Nanobody variants against a DUF427 protein

This site asked a binder to cover aromatic rings and prolines while also satisfying the hydroxyls, backbone groups and charges scattered among them. Burying a ring is usually favorable, but burying a polar neighbor without a partner has a cost. The target was a DUF427 domain-containing protein from Pseudomonadota, and the binder was a nanobody. All structures and binding outcomes here were predicted by computation, and none was measured.

Target sequence: MTRTRPPGSDHPISIVPAPNPVEVRLGETIVADSTAAKRLKEQGYPPRDYIPREDVRMDLMEPTETRTFCPFKGDATYYAVVTPEDRREDVAWSYEDPPEWMADIKGHLCFYDERLDG

Starting nanobody: EVQLVESGGGLVQPGGSLTLSCAASGFTYSPDYMAWYRQAPGKKRELVAYILTSGSTSYMKSVKGRFTISRDNAKNSVYLQMNSLRAEDTAVYYCAAFIKLVQRQYWGQGTLVTVSS

Computed backbone of the complex, before any changes:
Amino acid sequence: MTRTRPPGSDHPISIVPAPNPVEVRLGETIVADSTAAKRLKEQGYPPRDYIPREDVRMDLMEPTETRTFCPFKGDATYYAVVTPEDRREDVAWSYEDPPEWMADIKGHLCFYDERLDG
Amino acid sequence: EVQLVESGGGLVQPGGSLTLSCAASGFTYSPDYMAWYRQAPGKKRELVAYILTSGSTSYMKSVKGRFTISRDNAKNSVYLQMNSLRAEDTAVYYCAAFIKLVQRQYWGQGTLVTVSS
């Protein structure tokens, strides 16, 4: 399913199924592994994969106090990833209560590539 | 380093006016939007108004028609004209800027507005 534009905006955004499985690691620990990620495409920006919460090791994720707001997506909450050996702050964000046109990513997590091991 | 510095707060009587300013420095590119938030004692910080690079604006319901947000894109500056001030507008006002490319929001340290007779 493709969504093209928020109401009242000339800023096109589309959400499509990610074409390949998405895996997120911290060292040897798999933090997320999904065949159901949603790829958000936003004009002028790199695509971002939003992973369903059920495909994320949420037992390793701790909410942080960081908050941001995007007029098109809503309020974002942020998560640290925590293992016995390592802690990385604010490695992922989630839109828990997005506007209706962004419902496909509600509660999904998006990870910063540069804050995690490849 | 990105810095946001608010000014223009102070003590004003109900019905009065104030203009808040936010000077931004250290940006390598313009924020996708700039905003004013406020936090009253004992309350959560709330979004008051925002303005996009296009000039499009939005306001919280209780300030619409009384407050006007504006920006100077060349200076990465944002302003809040506050008219018809009420006691419930008393709060610390914070400037914020969001850069979508890096998914980061930057905050100023705040300026106090007190509306009291």
């Amino acid at each position: 399913m493709t969504r093209t534009r928020p109401p009242g905006s000339d800023h096109p955004i589309s959400i499509v199924p990610a074409p390949n499985p998405v895996e997120v690691r911290l060292g040897e620990t798999i933090v997320a592994d999904s065949t159901a990620a949603k790829r958000l495409k936003e004009q002028g920006y790199p695509p971002r994969d939003y992973i369903p919460r059920e495909d994320v090791r949420m037992d390793l994720m701790e909410p942080t106090e960081t908050r941001t707001f995007c007029p098109f997506k809503g309020d974002a909450t942020y998560y640290a990833v925590v293992t016995p050996e390592d802690r990385r702050e604010d490695v992922a964000w989630s839109y828990e209560d997005p506007p209706e046109w962004m419902a496909d990513i509600k509660g999904h997590l998006c990870f910063y590539d540069e804050r995690l091991d490849g | 380093e990105v810095q946001l510095v608010e000014s223009g707060g102070g003590l004003v009587q109900p019905g009065g006016s104030l203009t808040l300013s936010c000077a931004a420095s250290g940006f390598t590119y313009s924020p996708d939007y700039m905003a004013w938030y406020r936090q009253a004692p004992g309350k959560k910080r709330e979004l008051v108004a925002y303005i996009l690079t296009s000039g499009s604006t939005s306001y919280m319901k209780s300030v619409k028609g009384r407050f006007t947000i504006s920006r100077d894109n060349a200076k990465n500056s944002v302003y809040l004209q506050m008219n018809s001030l009420r006691a419930e507008d008393t709060a610390v006002y914070y400037c914020a800027a969001f850069i979508k490319l890096v998914q980061r929001q930057y905050w100023g340290q705040g300026t106090l507005v007190t509306v009291s007779s």

Numbering ran sequentially along each chain, without an antibody scheme. Each candidate was made from, and compared with, the template, meaning the best design so far.

The first candidate changed F to Y at position 98, in CDR3, where the phenylalanine rested against target T68. Computed binding went down sharply, and no reliable complex was predicted. Since tyrosine adds only a hydroxyl, the ring tip may have lacked room or a polar partner for it.

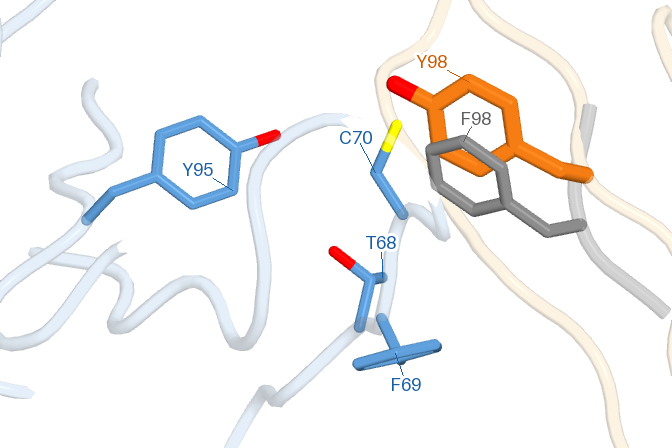
F to Y at position 98, with the old side chain gray, the new one orange, and target T68, F69, C70 and Y95 blue. These views use one predicted model apiece and draw its polar contacts as dashes; some don't hold up in repeat predictions, and the text doesn't count them.

The next candidate paired F to Y at position 98, against target T68, with I to V at position 99, a CDR3 residue with no consistent target contact. Predicted binding was much weaker. The nanobody's placement was uncertain, and shortening the neighbor evidently did not rescue the tyrosine.

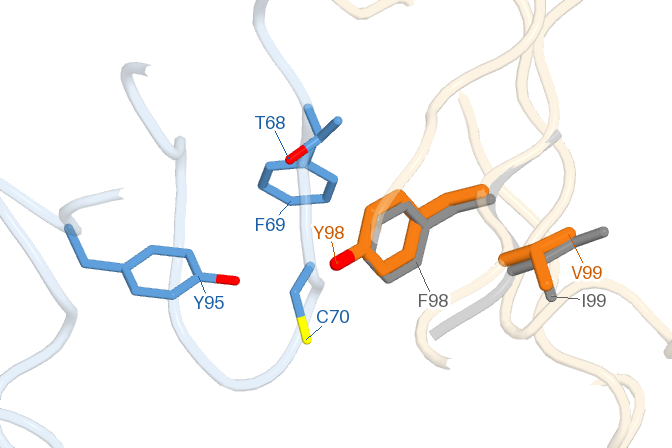
F to Y at position 98 and I to V at position 99, overlaid on the template's pose near target T68 and F69.

F to Y at position 98 was also combined with L to I at position 101. Binder F98 touched target T68, while L101, further along CDR3, lay against target Y45 and P46 and hydrogen-bonded through its backbone to R48. Computed binding fell steeply, leaving no dependable structure. The tyrosine alone had done likewise, so the isoleucine could not be judged.

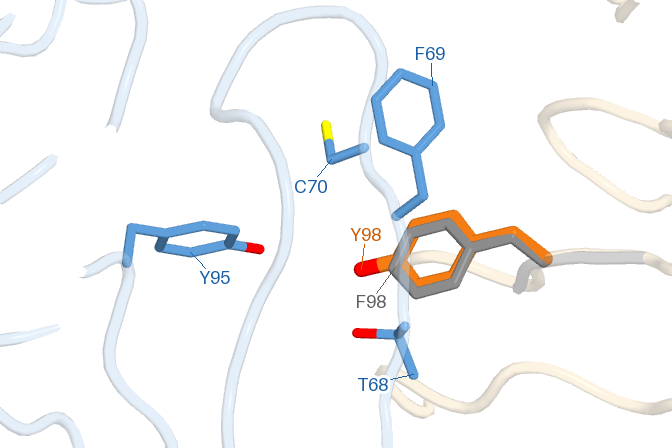
F to Y at position 98, overlaid on the template's pose near target T68, F69 and C70.

Another candidate changed Y to W at position 33, in CDR1, and V to Y at position 102, in CDR3. Binder Y33 covered target F69 and P71 and hydrogen-bonded to the F69 backbone, while the backbone of V102 bonded to target Y112. Predicted binding was essentially unchanged, and the template stayed. The tryptophan kept the old contacts and added target C70, whereas the new tyrosine only grazed Y112. Either both mutations were tolerated or their effects cancelled.

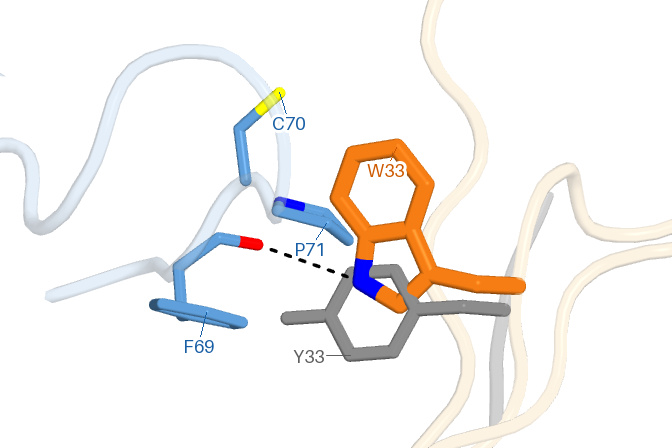
Y to W at position 33, with target F69, C70 and P71.

In CDR2, Y to N at position 50 replaced a ring that lay against target F69 and P71. Computed binding dropped a long way. No trustworthy arrangement emerged, but a short amide probably could not cover those nonpolar rings.

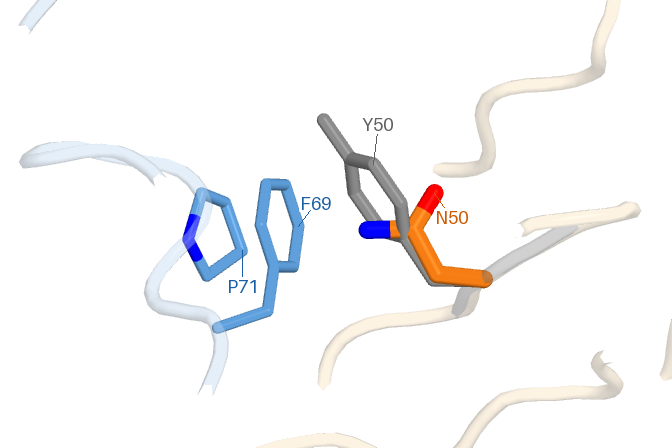
Y to N at position 50, overlaid on the template's pose beside target F69 and P71.

Next came Q to Y at position 103, in CDR3. The glutamine nestled among target Y78, W93 and Y112, hydrogen-bonding to Y78 and Y95 by its side chain and to Y78 and Y112 by its backbone. Predicted binding was far weaker, with no reliable pose. A rigid ring probably could not reproduce the amide's bonding geometry.

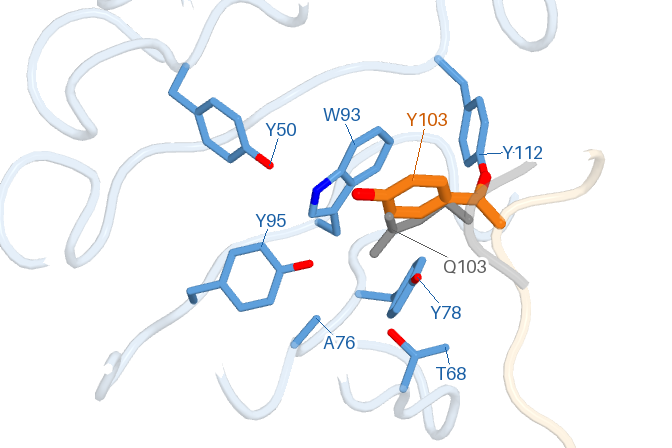
Q to Y at position 103, among target Y78, W93, Y95 and Y112.

I to D at position 99 was tried with K to P at position 100, both in CDR3. The isoleucine had no regular target partner. The lysine hydrogen-bonded to target H11, touched Y45 and formed a salt bridge with E42, close to the target's positive K73. Computed binding went down heavily, and the complex became uncertain. The new charge or proline's backbone restriction could have disturbed the loop, but their effects were not separated.

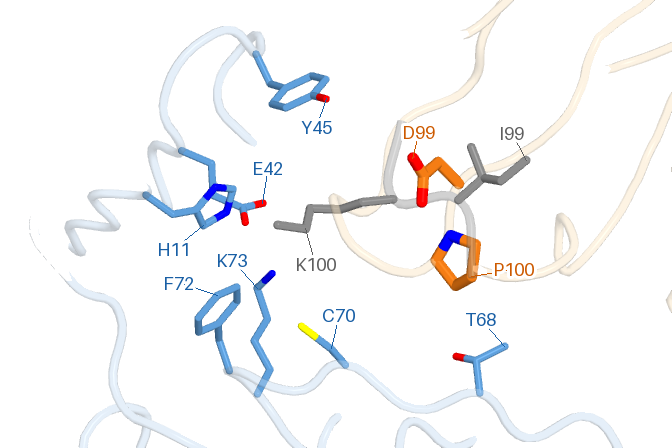
I to D at position 99 and K to P at position 100, near target H11, E42, Y45 and K73.

F to V at position 98 exchanged the ring against target T68 for a small branched group. Predicted binding was weaker, and the nanobody could not be placed with confidence. Together with the tyrosine result, this suggested a space suited to an unsubstituted ring.

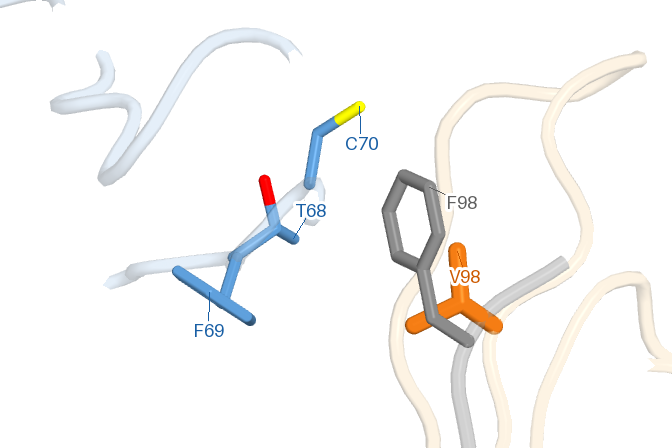
F to V at position 98, beside target T68, F69 and C70.

K to Y at position 100 put a ring where lysine had met target H11, E42 and Y45. Computed binding went down. Without a dependable structure, the loss of the lysine's contacts could not be distinguished from the added bulk.

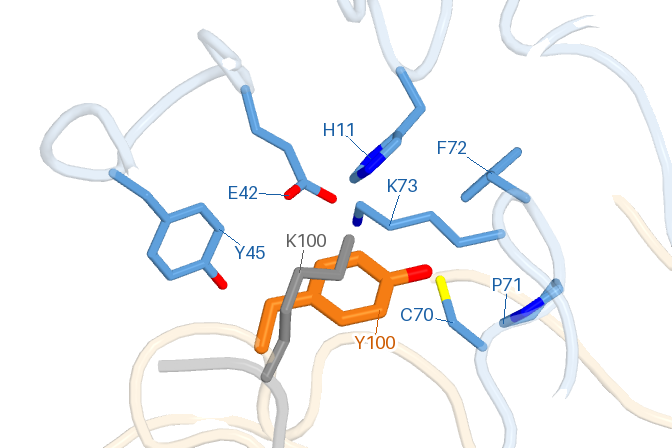
K to Y at position 100, near target H11, E42, Y45 and K73.

Q to L at position 103 put a nonpolar side chain of similar size where glutamine hydrogen-bonded to target Y78 and Y95 and lay against Y78, W93 and Y112. Predicted binding weakened greatly, and no convincing complex was modelled. Leucine has no amide to offer those tyrosines, which suggested that this aromatic pocket needed a polar partner as well as something to fill it.

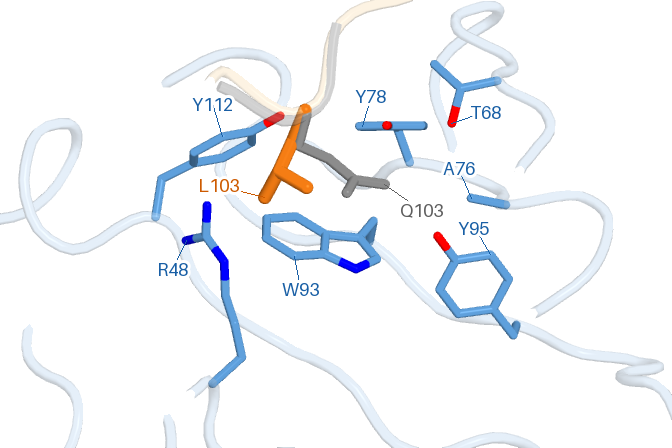
Q to L at position 103, overlaid on the template's pose among target Y78, W93, Y95 and Y112.

With the starting nanobody still the template, a candidate combined D to F at position 32, in CDR1, with L to F at position 101. The aspartate had hydrogen-bonded to target Y45, and the leucine had rested on target Y45 and P46. Predicted binding was stronger, and this became the template. Binder F32 lay against target H11, Y45, P71 and F72, while F101 kept the leucine's contacts, including the backbone bond to target R48. Elsewhere, binder Y50 gained hydrogen bonds to target R5 and the R3 backbone, and binder K100 lost its bond to target H11. Better coverage of the target's rings seemed a plausible cause, though this comparison could not credit either mutation alone.

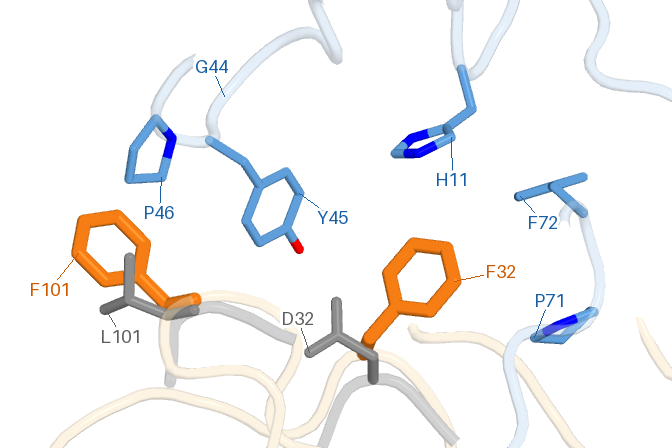
D to F at position 32 and L to F at position 101, with target H11, Y45, P46, P71 and F72.

The reversal, F to D at position 32, removed the ring touching target H11, Y45, P71 and F72. Computed binding held about level, and the template kept F32. The aspartate again bonded to target Y45, and binder Y50 lost its contacts with target R3 and R5. This candidate differed from the start only by F101, which therefore probably supplied most of the earlier gain, perhaps by fitting target Y45 and P46 better than leucine.

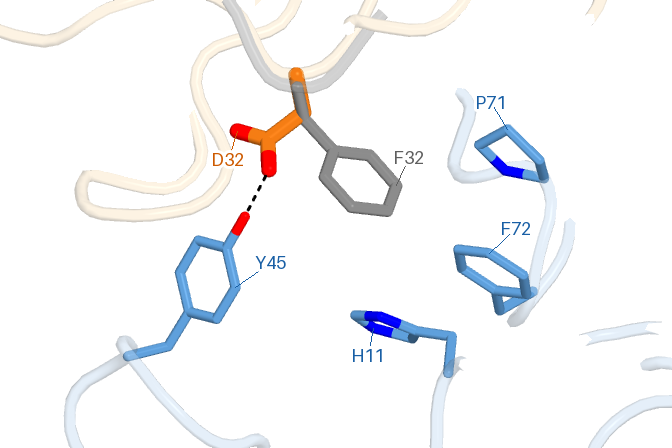
F to D at position 32, with target H11, Y45, P71 and F72.

K to W at position 100 replaced the lysine that touched target Y45 and paired with E42. Predicted binding weakened. The tryptophan hydrogen-bonded to target E42 and spread across Y45, P46 and R48, and CDR2 gained contacts with target D10 and F72. However, binder F32 left target P71, and binder Y50 lost part of its hold on target R3 and R5. Accommodating the large ring may have displaced the nanobody unfavorably.

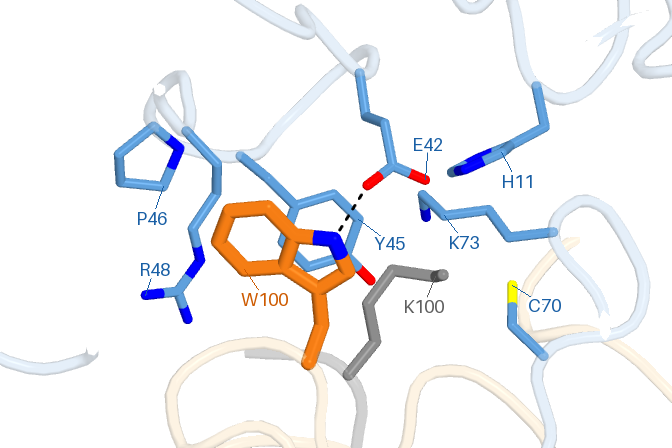
K to W at position 100, with target E42, Y45, P46 and R48.

Y to V at position 50 shortened a residue that now hydrogen-bonded to target R3 and R5 and leaned on R5, F69 and P71. Computed binding fell markedly, with no credible pose. Nonpolar character alone apparently could not replace tyrosine's reach and hydroxyl.

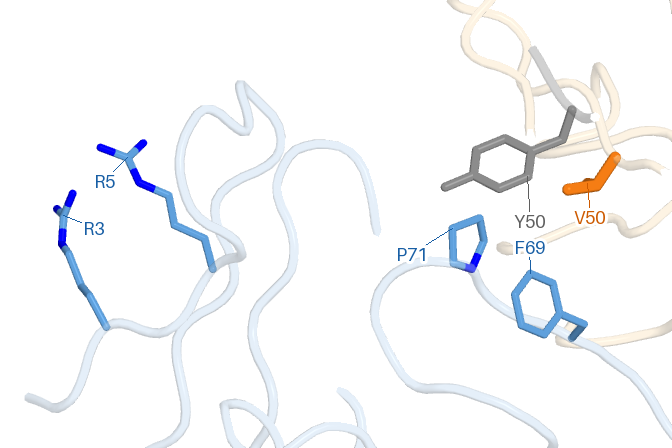
Y to V at position 50, with target R3, R5, F69 and P71.

Q to N at position 103 took one methylene from a side chain that, in this template, hydrogen-bonded to target T68, Y78 and Y95 and touched W93 and Y112. Predicted binding was much weaker. The complex was unresolved, but the shorter amide probably could not reach its partners.

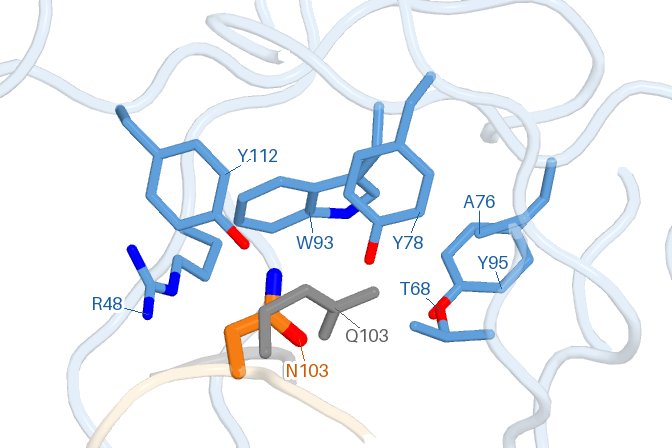
Q to N at position 103, overlaid on the template's pose among target T68, Y78, W93, Y95 and Y112.

K to V at position 100 put a small nonpolar group where lysine touched target Y45, paired with E42 and sat near K73. Computed binding went up greatly, and this became the template. The valine touched only target Y45. Binder Q103 settled against target Y78, while binder F32 and Y50 lost contact with target P71 and F69, respectively. The salt bridge may have been worth less than the cost of desolvating lysine beside another positive charge. Valine would avoid that cost without the bulk of tyrosine or tryptophan.

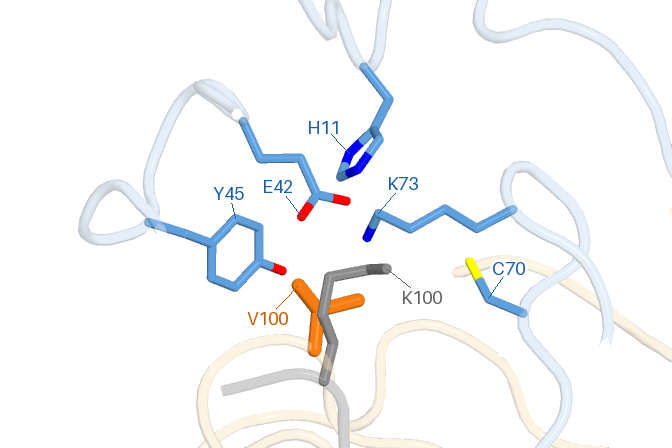
K to V at position 100, with target H11, E42, Y45 and K73.

Y to W at position 50 enlarged the ring that touched target R5 and P71 and hydrogen-bonded to R3 and R5. Predicted binding was far weaker, and the template stayed. No reliable structure showed why, though tryptophan may have been too wide, and it lacked the hydroxyl.

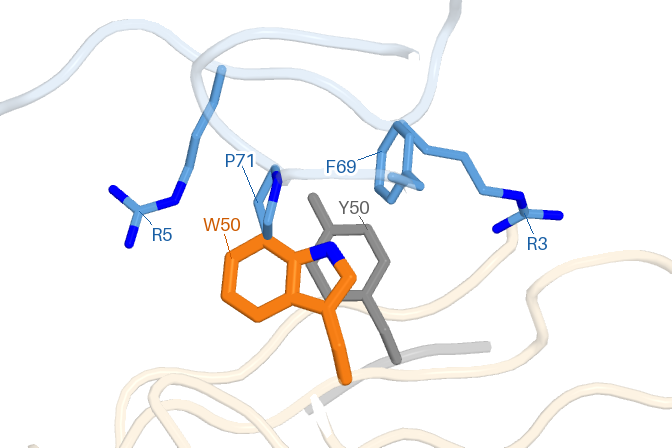
Y to W at position 50, with target R3, R5, F69 and P71.

The best design carried D to F at position 32, K to V at position 100 and L to F at position 101. Its predicted binding was far stronger than the start's, with moderate confidence in the modelled interface.

Final nanobody: EVQLVESGGGLVQPGGSLTLSCAASGFTYSPFYMAWYRQAPGKKRELVAYILTSGSTSYMKSVKGRFTISRDNAKNSVYLQMNSLRAEDTAVYYCAAFIVFVQRQYWGQGTLVTVSS

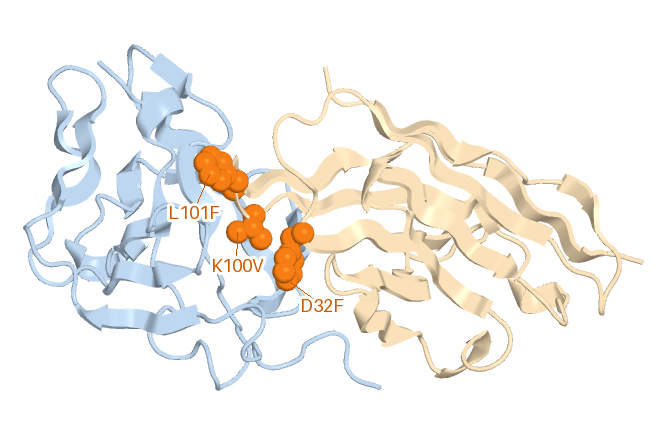
The whole final complex, with the target pale blue, the nanobody pale orange and the mutated side chains as orange spheres.

Overall, the predictions favored an interface carried by CDR3 and supported by aromatic residues in the other loops. On the binder, they favored glutamine at 103 among the target's tyrosines, phenylalanine at 98 against target T68, compact, uncharged valine at 100, and phenylalanine at 101 over target Y45 and P46. Position 50 did best as tyrosine, while 32 accepted either phenylalanine or aspartate. They argued against adding a hydroxyl or removing the ring at 98, placing lysine or a large ring at 100, resizing the tyrosine at 50, and changing the length or chemistry of the glutamine at 103.